Shaping a nanobody against an archaeal CoA-binding domain-containing protein

The target, a CoA-binding domain-containing protein from Archaea, or possibly one domain of it: MQKTIAVIGASADRQKFGNKAVRAYKEKGWKVFPVNLKEKEIEGLKCYASILDLPGKPDRVSVYLPPTVTLSLIPELRKAKVKEVILNPGAESDELIAALKKKGIKPIMICSIRAIGVDPDAM

The starting binder, a 116-residue nanobody: EVQLVESGGGLVQPGRSLTLSCAASGFTFSPYLMGWYRQAPGKQRELVAAILRSTIRYADSVKGRFTISRDNAKNSIYLQMNSLRPEDTALYYCAAQEFGGWNQYWGQGTQVTVSS

Predicted structure:
């Protein structure tokens, strides 16, 4: 069964980690749901405005956003019944971590690209 | 060019109300996290209220007194400030946080002074 990932803060800019993550997971055989408010398509994949718009619940949720933006998305994460989120380097803050835990969402502070054995610098 | 222009600040007595406005130009408003921040003399800048789509957050110190709203057609956000207190005295800034990026854009600020 193919694993699925939502990349919240995905980017059309291939130099950004939110784009590298889309490409890395696609290369590793995952079904990738890019999430960005501005883009209709990223790396040939349909881009969704919200995690609430996805065709199914993703197995993994990875965040490439400033903490202040992610704080404003917590209600959508709750409504989508997300239980865990990966906060990539630079996306975490003490306030965000506390707010997620208070809402029953487990924050995981790792690089989601390295988590599947890919070097982000090779992307 | 991205520009944020605040207006509506002034001197008001405690317990009174004031409405701040922020007009944005040079970008489409809806994909940004928009917010009001304030900085009192000698203090760090702090979030007052933020809006992303229909999701709104407030600092605990202003909940129940301040209301942020958005008019996408006018590319503007507003801050209705009720029951103002001397501790609300600060320079109030409008800010836009890029979604999918790390850039922040700031206005010049509008002064709110709450004093007898």
């Amino acid at each position: 069964m193919q694993k699925t990932i939502a990349v919240i803060g995905a980017s059309a800019d291939r130099q950004k980690f939110g784009n590298k993550a889309v490409r890395a997971y696609k290369e590793k055989g995952w079904k990738v749901f890019p999430v960005n408010l501005k883009e209709k398509e990223i790396e040939g994949l349909k881009c969704y405005a919200s995690i609430l718009d996805l065709p199914g619940k993703p197995d993994r949720v990875s965040v490439y956003l400033p903490p202040t933006v992610t704080l404003s998305l917590i209600p959508e994460l709750r409504k989508a019944k997300v239980k865990e989120v990966i906060l990539n380097p630079g996306a975490e803050s003490d306030e965000l971590i506390a707010a997620l835990k208070k809402k029953g969402i487990k924050p995981i502070m790792i690089c989601s690209i390295r988590a599947i054995g890919v070097d982000p610098d090779a992307m | 060019e991205v520009q944020l222009v605040e207006s509506g600040g002034g001197l008001v007595q405690p317990g009174r109300s004031l409405t701040l406005s922020c007009a944005a130009s040079g970008f489409t408003f809806s994909p940004y996290l928009m917010g009001w921040y304030r900085q009192a003399p000698g203090k760090q800048r702090e979030l007052v209220a933020a809006i992303l789509r229909s999701t709104i957050r407030y600092a605990d110190s202003v909940k129940g007194r301040f209301t942020i709203s958005r008019d996408n057609a006018k590319n503007s956000i507003y801050l209705q400030m009720n029951s103002l207190r001397p501790e609300d005295t600060a320079l109030y800034y409008c800010a836009a946080q890029e979604f999918g990026g790390w850039n922040q854009y700031w206005g010049q600020g509008t002064q709110v002074t709450v004093s007898s």

The site combines target loops carrying Asn36 to Lys38 and Tyr64 to Pro66 with a helical stretch, where polar Thr68 and Ser72 lie among nonpolar Val69, Leu71 and Leu73. Numbering runs sequentially along each chain, without an antibody scheme.

All structures and outcomes here are computed by a predictive model, not measured. Each round mutates the incumbent, the best binder so far.

What does p.Arg53Trp + p.Glu98Gly + p.Gly100Tyr + p.Trp102Met do across CDR2 and CDR3?

Prediction: It ranks worse, with no reliable binding pose. Tryptophan cannot keep binder Arg53's salt bridge to target Glu76, and methionine lacks the ring that Trp102 lays against target Leu65 and Pro66. Any of the four mutations could be responsible.

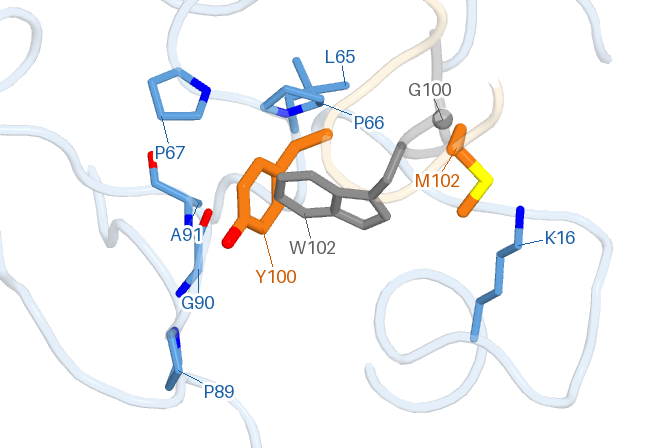
Mutations p.Trp102Met + p.Gly100Tyr overlaid on the incumbent's pose near target Lys16, Leu65 and Pro66, with old side chains gray, new ones orange and target residues blue. Only one of the repeated predictions is pictured each time, with dashes for its possible hydrogen bonds; the text counts only contacts that most of the models share.

How does p.Arg57His fare in CDR2?

Prediction: It is expected to hurt. Binder Arg57 rests against target Leu71 and Ser72, which the shorter histidine may struggle to reach, though its placement is uncertain.

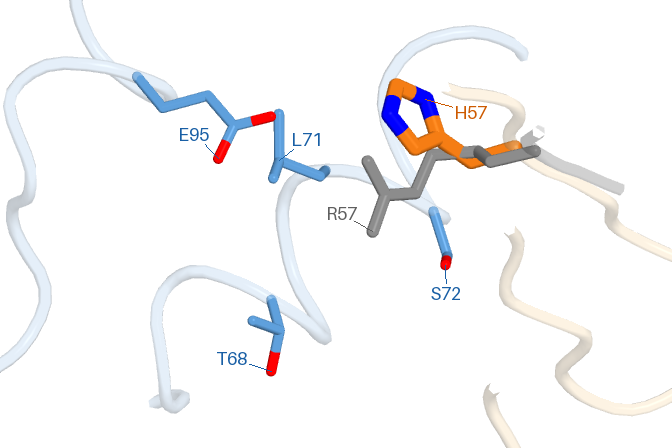
Mutation p.Arg57His beside target Leu71 and Ser72.

What about a nonpolar residue there, p.Arg57Ile?

Prediction: The variant comes out behind and has no settled pose. Isoleucine could suit target Leu71, but it is short and offers Ser72 no polar partner.

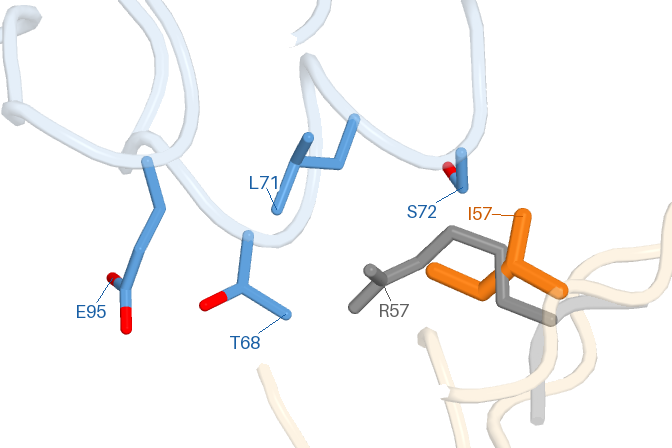
Mutation p.Arg57Ile with target Thr68, Leu71 and Ser72.

What follows from p.Phe99Asn in CDR3?

Prediction: Modelled affinity is lower. Binder Phe99 nestles among target Asn36, Leu37, Leu65, Val69 and Leu73. Small, polar asparagine probably underfills this mostly greasy patch, although the variant cannot be placed reliably.

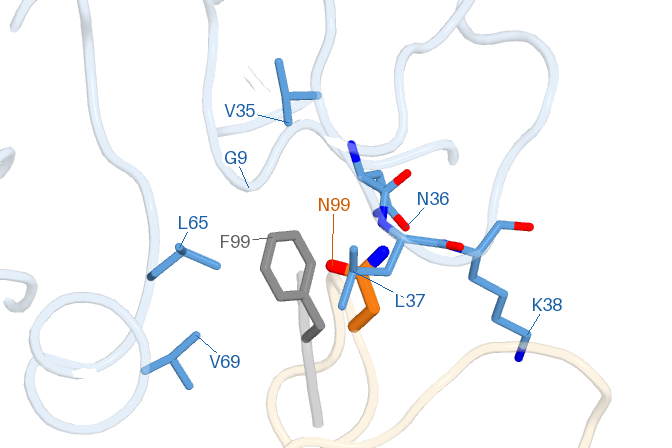
Mutation p.Phe99Asn overlaid on the incumbent's pose, near target Leu37, Leu65 and Val69.

How does an aromatic ring in CDR2, p.Arg57Tyr, compare?

Prediction: It ranks worse, and its geometry is unresolved. A rigid ring may be unable to follow arginine's flexible path along target Leu71 and Ser72.

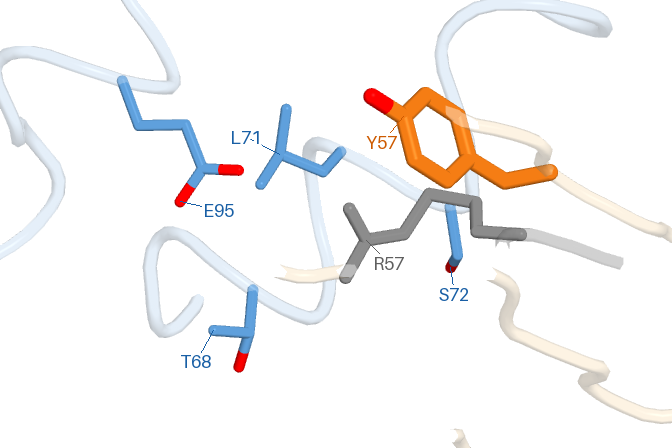
Target Leu71 and Ser72 around p.Arg57Tyr.

What happens with p.Leu52Ile + p.Gly100Ser, in CDR2 and CDR3?

Prediction: The pair falls far behind, without a dependable pose. Binder Leu52 lies against target Leu37, Ser72 and Leu73, while Gly100 only grazes the target. Altered branching might spoil the fit, or serine might restrict the loop; this round cannot separate them.

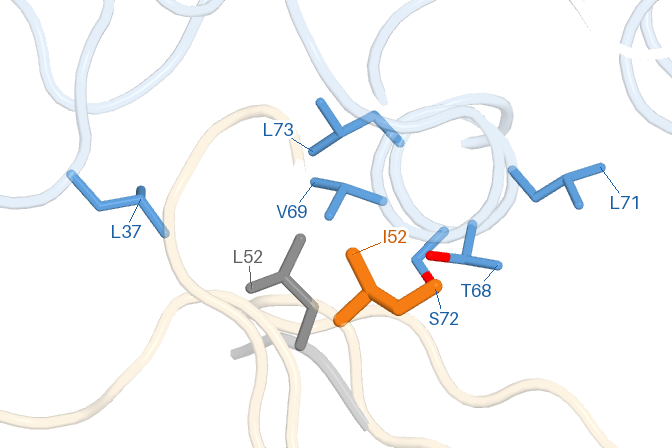
Mutation p.Leu52Ile overlaid on the incumbent's pose, near target Leu37, Ser72 and Leu73.

Turning to CDR1, what does p.Leu33Tyr do?

Prediction: It is expected to hurt. Binder Leu33 sits against target Thr68 and Val69, where tyrosine may be too bulky, though no trustworthy pose confirms this.

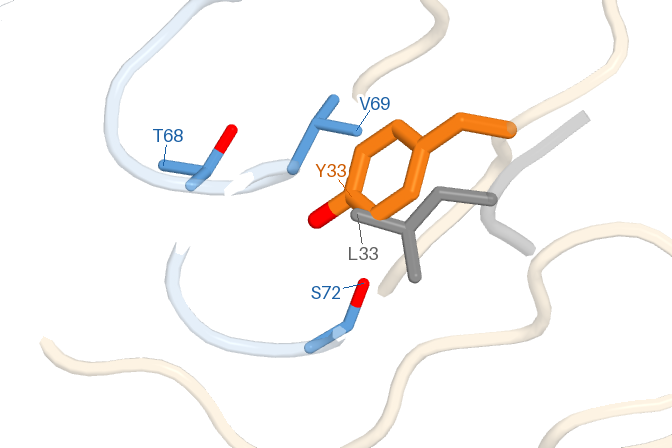
Mutation p.Leu33Tyr beside target Thr68 and Val69.

Where does p.Leu33Phe + p.Arg53Ile + p.Arg57Lys + p.Trp102Leu, spanning all three CDRs, land?

Prediction: It lands far behind, its placement unclear. The binder gains bulk beside target Thr68, gives up the charge paired with Glu76, and has smaller side chains facing Leu71 and Pro66. No single mutation can be blamed.

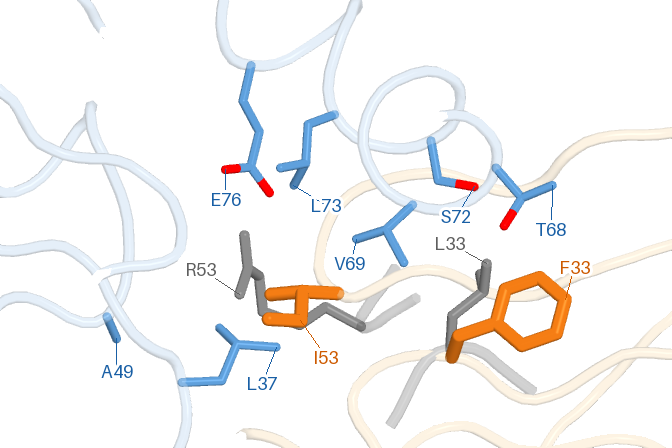
Mutations p.Arg53Ile + p.Leu33Phe overlaid on the incumbent's pose, near target Leu37, Thr68 and Glu76.

What about a small side chain in CDR1, p.Leu33Ala?

Prediction: Computed affinity is far lower, and no clear pose emerges. Alanine probably sacrifices leucine's contact with target Thr68 and Val69 while supplying nothing in return.

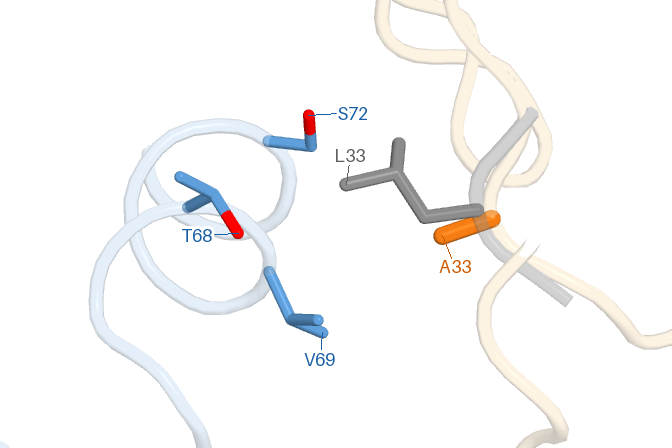
Mutation p.Leu33Ala overlaid on the incumbent's pose, near target Thr68 and Val69.

And a polar one, p.Leu33Gln?

Prediction: It ranks far better and becomes the incumbent. Binder Gln33 hydrogen-bonds to target Ser72 and to both backbone and side chain of Thr68. Binder Arg57 also gains bonds to both parts of Thr68, while losing its packing against Ser72. Since rings and alanine fare worse, this spot seems to favor roughly leucine's size with a polar tip.

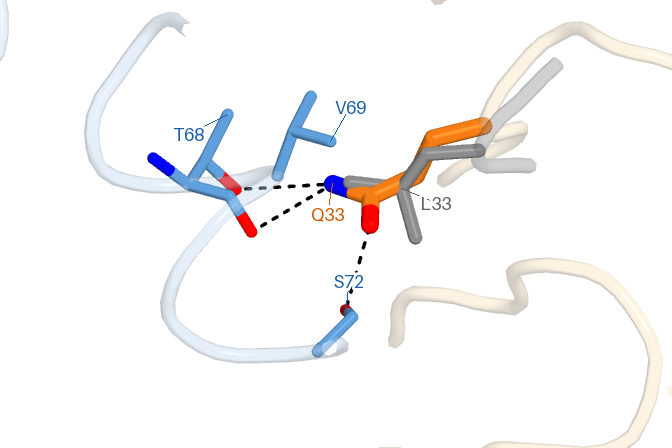
Mutation p.Leu33Gln with target Thr68, Val69 and Ser72.

What does adding a hydroxyl in CDR3, p.Phe99Tyr, change?

Prediction: The ranking is about level, so the incumbent stays. The ring keeps its target neighbors except Leu73. Binder Arg53 loses its bonds to target Ala49 and Glu76, which suggests that they are dispensable here.

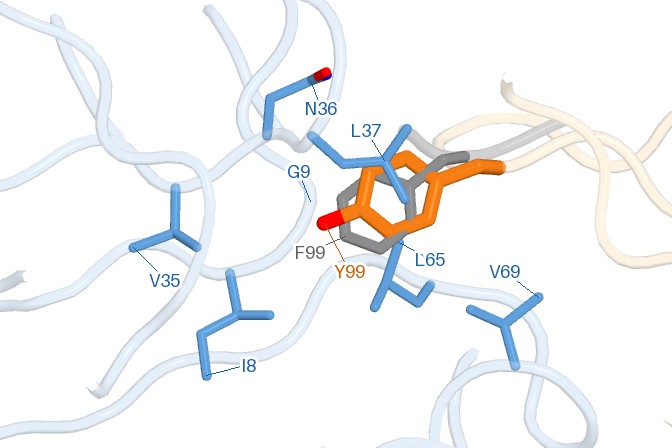
Mutation p.Phe99Tyr among target Asn36, Leu37, Leu65 and Val69.

With binder Gln33 in place, how does p.Arg57His fare?

Prediction: This time it ranks far worse, again with uncertain placement. Arginine now hydrogen-bonds to target Thr68 and Ser72, so a shorter replacement plausibly has more to lose.

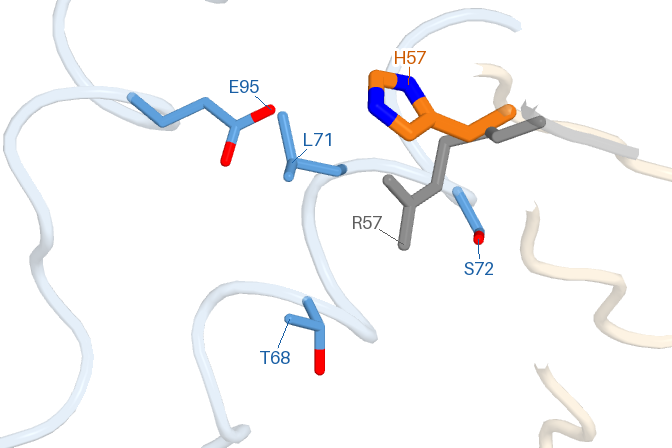
Mutation p.Arg57His near target Thr68, Leu71 and Ser72.

What comes of a smaller ring in CDR3, p.Trp102Phe?

Prediction: It is expected to help and is carried forward. Phenylalanine retains tryptophan's contacts with target Tyr64, Leu65 and Pro66 and adds Gly90 and Ala91. Binder Gln97 also meets target Thr68, and binder Phe99 meets target Gly9, suggesting that the loop settles more closely.

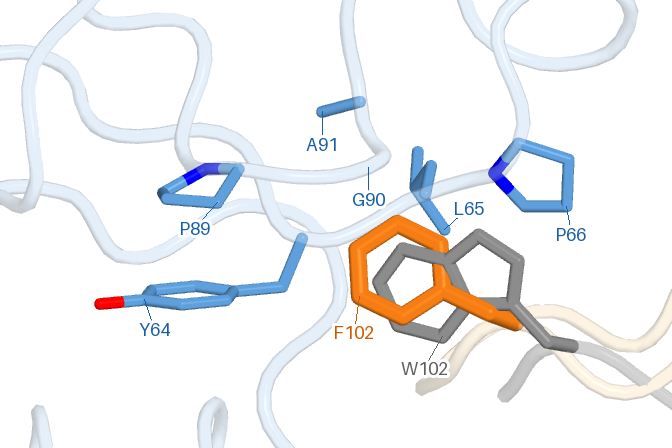
Mutation p.Trp102Phe with target Tyr64, Pro66, Gly90 and Ala91.

How does p.Ser30Ile + p.Pro31Leu + p.Gln97Val + p.Phe102Trp, in CDR1 and CDR3, compare?

Prediction: It comes out ahead, and all four mutations are kept. Binder Ile30 brushes target Leu37, where serine had no steady contact. Binder Leu31 still meets target Leu37 and Lys38, and Val97 still meets target Pro66, Thr68 and Val69. The restored Trp102 keeps all of phenylalanine's partners, while binder Glu98 loses a salt bridge to target Lys16. Added nonpolar surface may contribute, but the contacts do not clearly explain the gain.

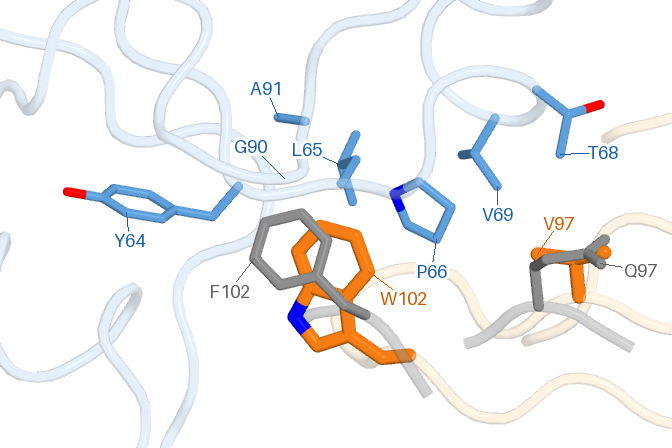
Mutations p.Phe102Trp + p.Gln97Val near target Tyr64, Pro66 and Val69.

What does a short amide in CDR2, p.Arg57Asn, do?

Prediction: Expected affinity is far lower, with the pose in doubt. Asparagine can form hydrogen bonds but probably cannot span target Thr68, Leu71 and Ser72 as arginine does.

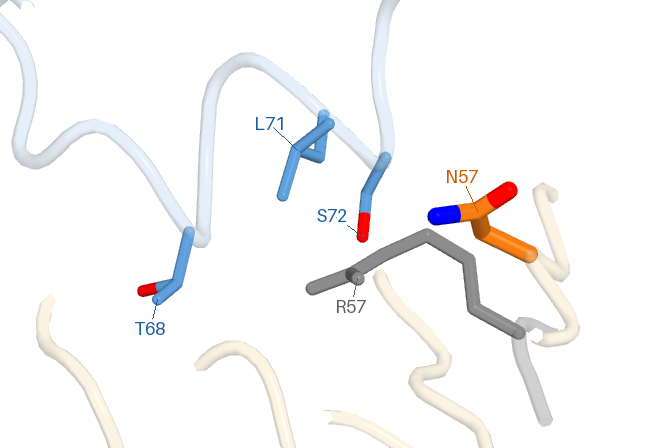
Target Thr68, Leu71 and Ser72 around p.Arg57Asn.

What about a longer amide together with a CDR3 ring, p.Arg57Gln + p.Gly101Tyr?

Prediction: The pair ranks far worse and cannot be positioned reliably. Glutamine may not reproduce arginine's bonds to the target helix, and tyrosine may crowd the spot where binder Gly101 skims target Pro66.

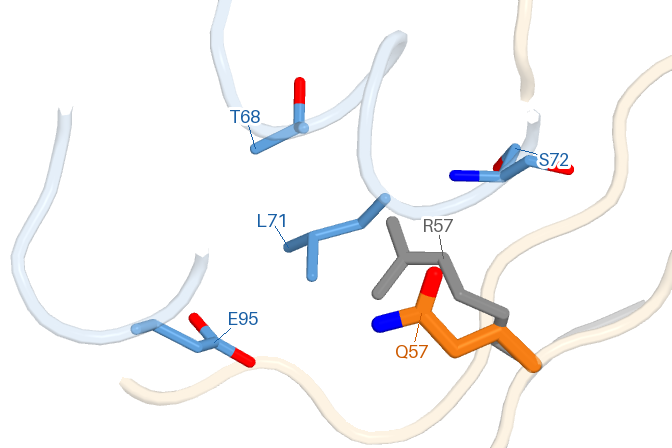
Mutation p.Arg57Gln beside target Thr68, Leu71 and Ser72.

How does p.Gly100Tyr behave alone in CDR3?

Prediction: It comes out behind. Where glycine made only glancing contact, tyrosine presses against target Asn36 and Leu37 and hydrogen-bonds to the Ala49 backbone. However, binder Arg53 loses Leu37 and Ala49, and binder Phe99 loses Asn36. The ring seems to win its contacts by displacing its neighbors.

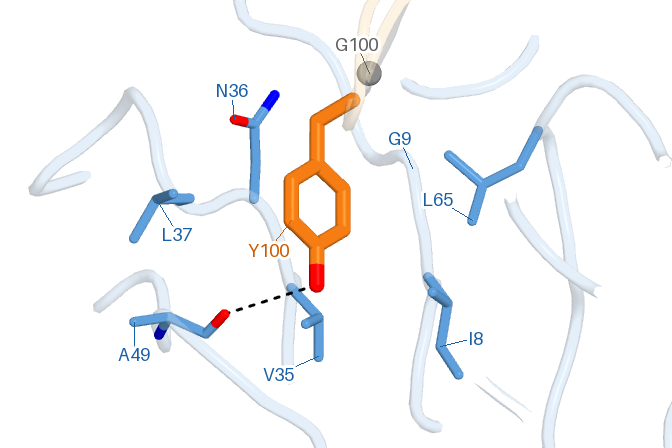
Mutation p.Gly100Tyr with target Asn36, Leu37 and Ala49.

What results from p.Thr55Ser + p.Asn103Glu, in CDR2 and CDR3?

Prediction: Modelled affinity is higher, and both mutations are kept. Binder Thr55 leaned on target Ser72, whereas Ser55 hydrogen-bonds to its backbone. Binder Val97 loses touch with target Pro66 and Thr68. The new bond is a plausible cause, but binder position 103, despite having no steady contact before or after, cannot be excluded.

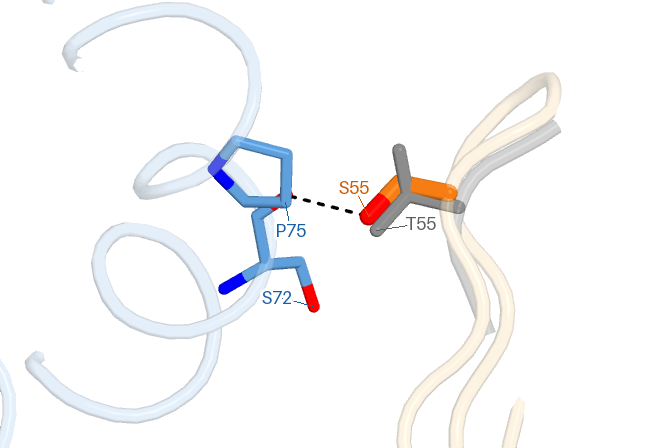
Mutation p.Thr55Ser near target Ser72 and Pro75.

The best design overall carries p.Ser30Ile + p.Pro31Leu + p.Leu33Gln + p.Thr55Ser + p.Gln97Val + p.Asn103Glu. It ranks far better than the start and has a confidently predicted interface.

Its sequence: EVQLVESGGGLVQPGRSLTLSCAASGFTFILYQMGWYRQAPGKQRELVAAILRSSIRYADSVKGRFTISRDNAKNSIYLQMNSLRPEDTALYYCAAVEFGGWEQYWGQGTQVTVSS

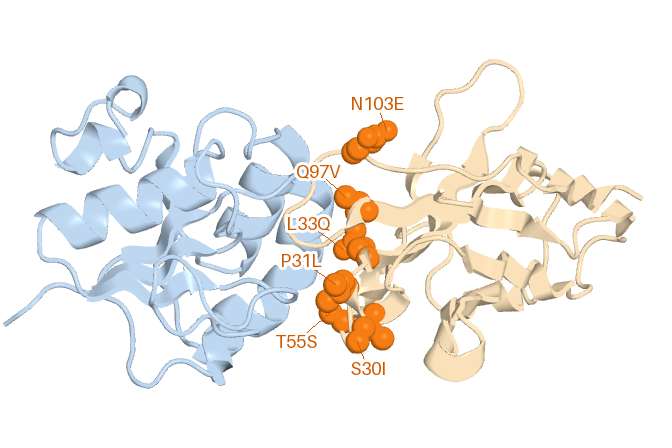
The whole final complex, with the target pale blue, the binder pale orange and side chains that differ from the start as orange spheres.

Against this target, the predictions favor hydrogen bonds to Thr68 and Ser72, flanked by nonpolar packing. Binder Gln33 and Arg57 carry the polar part, joined by Ser55. Position 33 favors a medium-length amide, and position 57 favors arginine over every replacement tried.

For packing, the predictions favor aromatic binder residues: phenylalanine or tyrosine at 99, facing target Leu37, Leu65 and Val69, and phenylalanine or tryptophan at 102, facing target Tyr64 to Pro66. Binder Leu31, Leu52, Arg53 and Val97 complete the surface, though their individual contributions are untested. The changes to avoid in the binder, by these predictions, are replacing Arg57, putting alanine or a ring at 33, placing a small polar residue at 99, and adding a bulky ring at 100.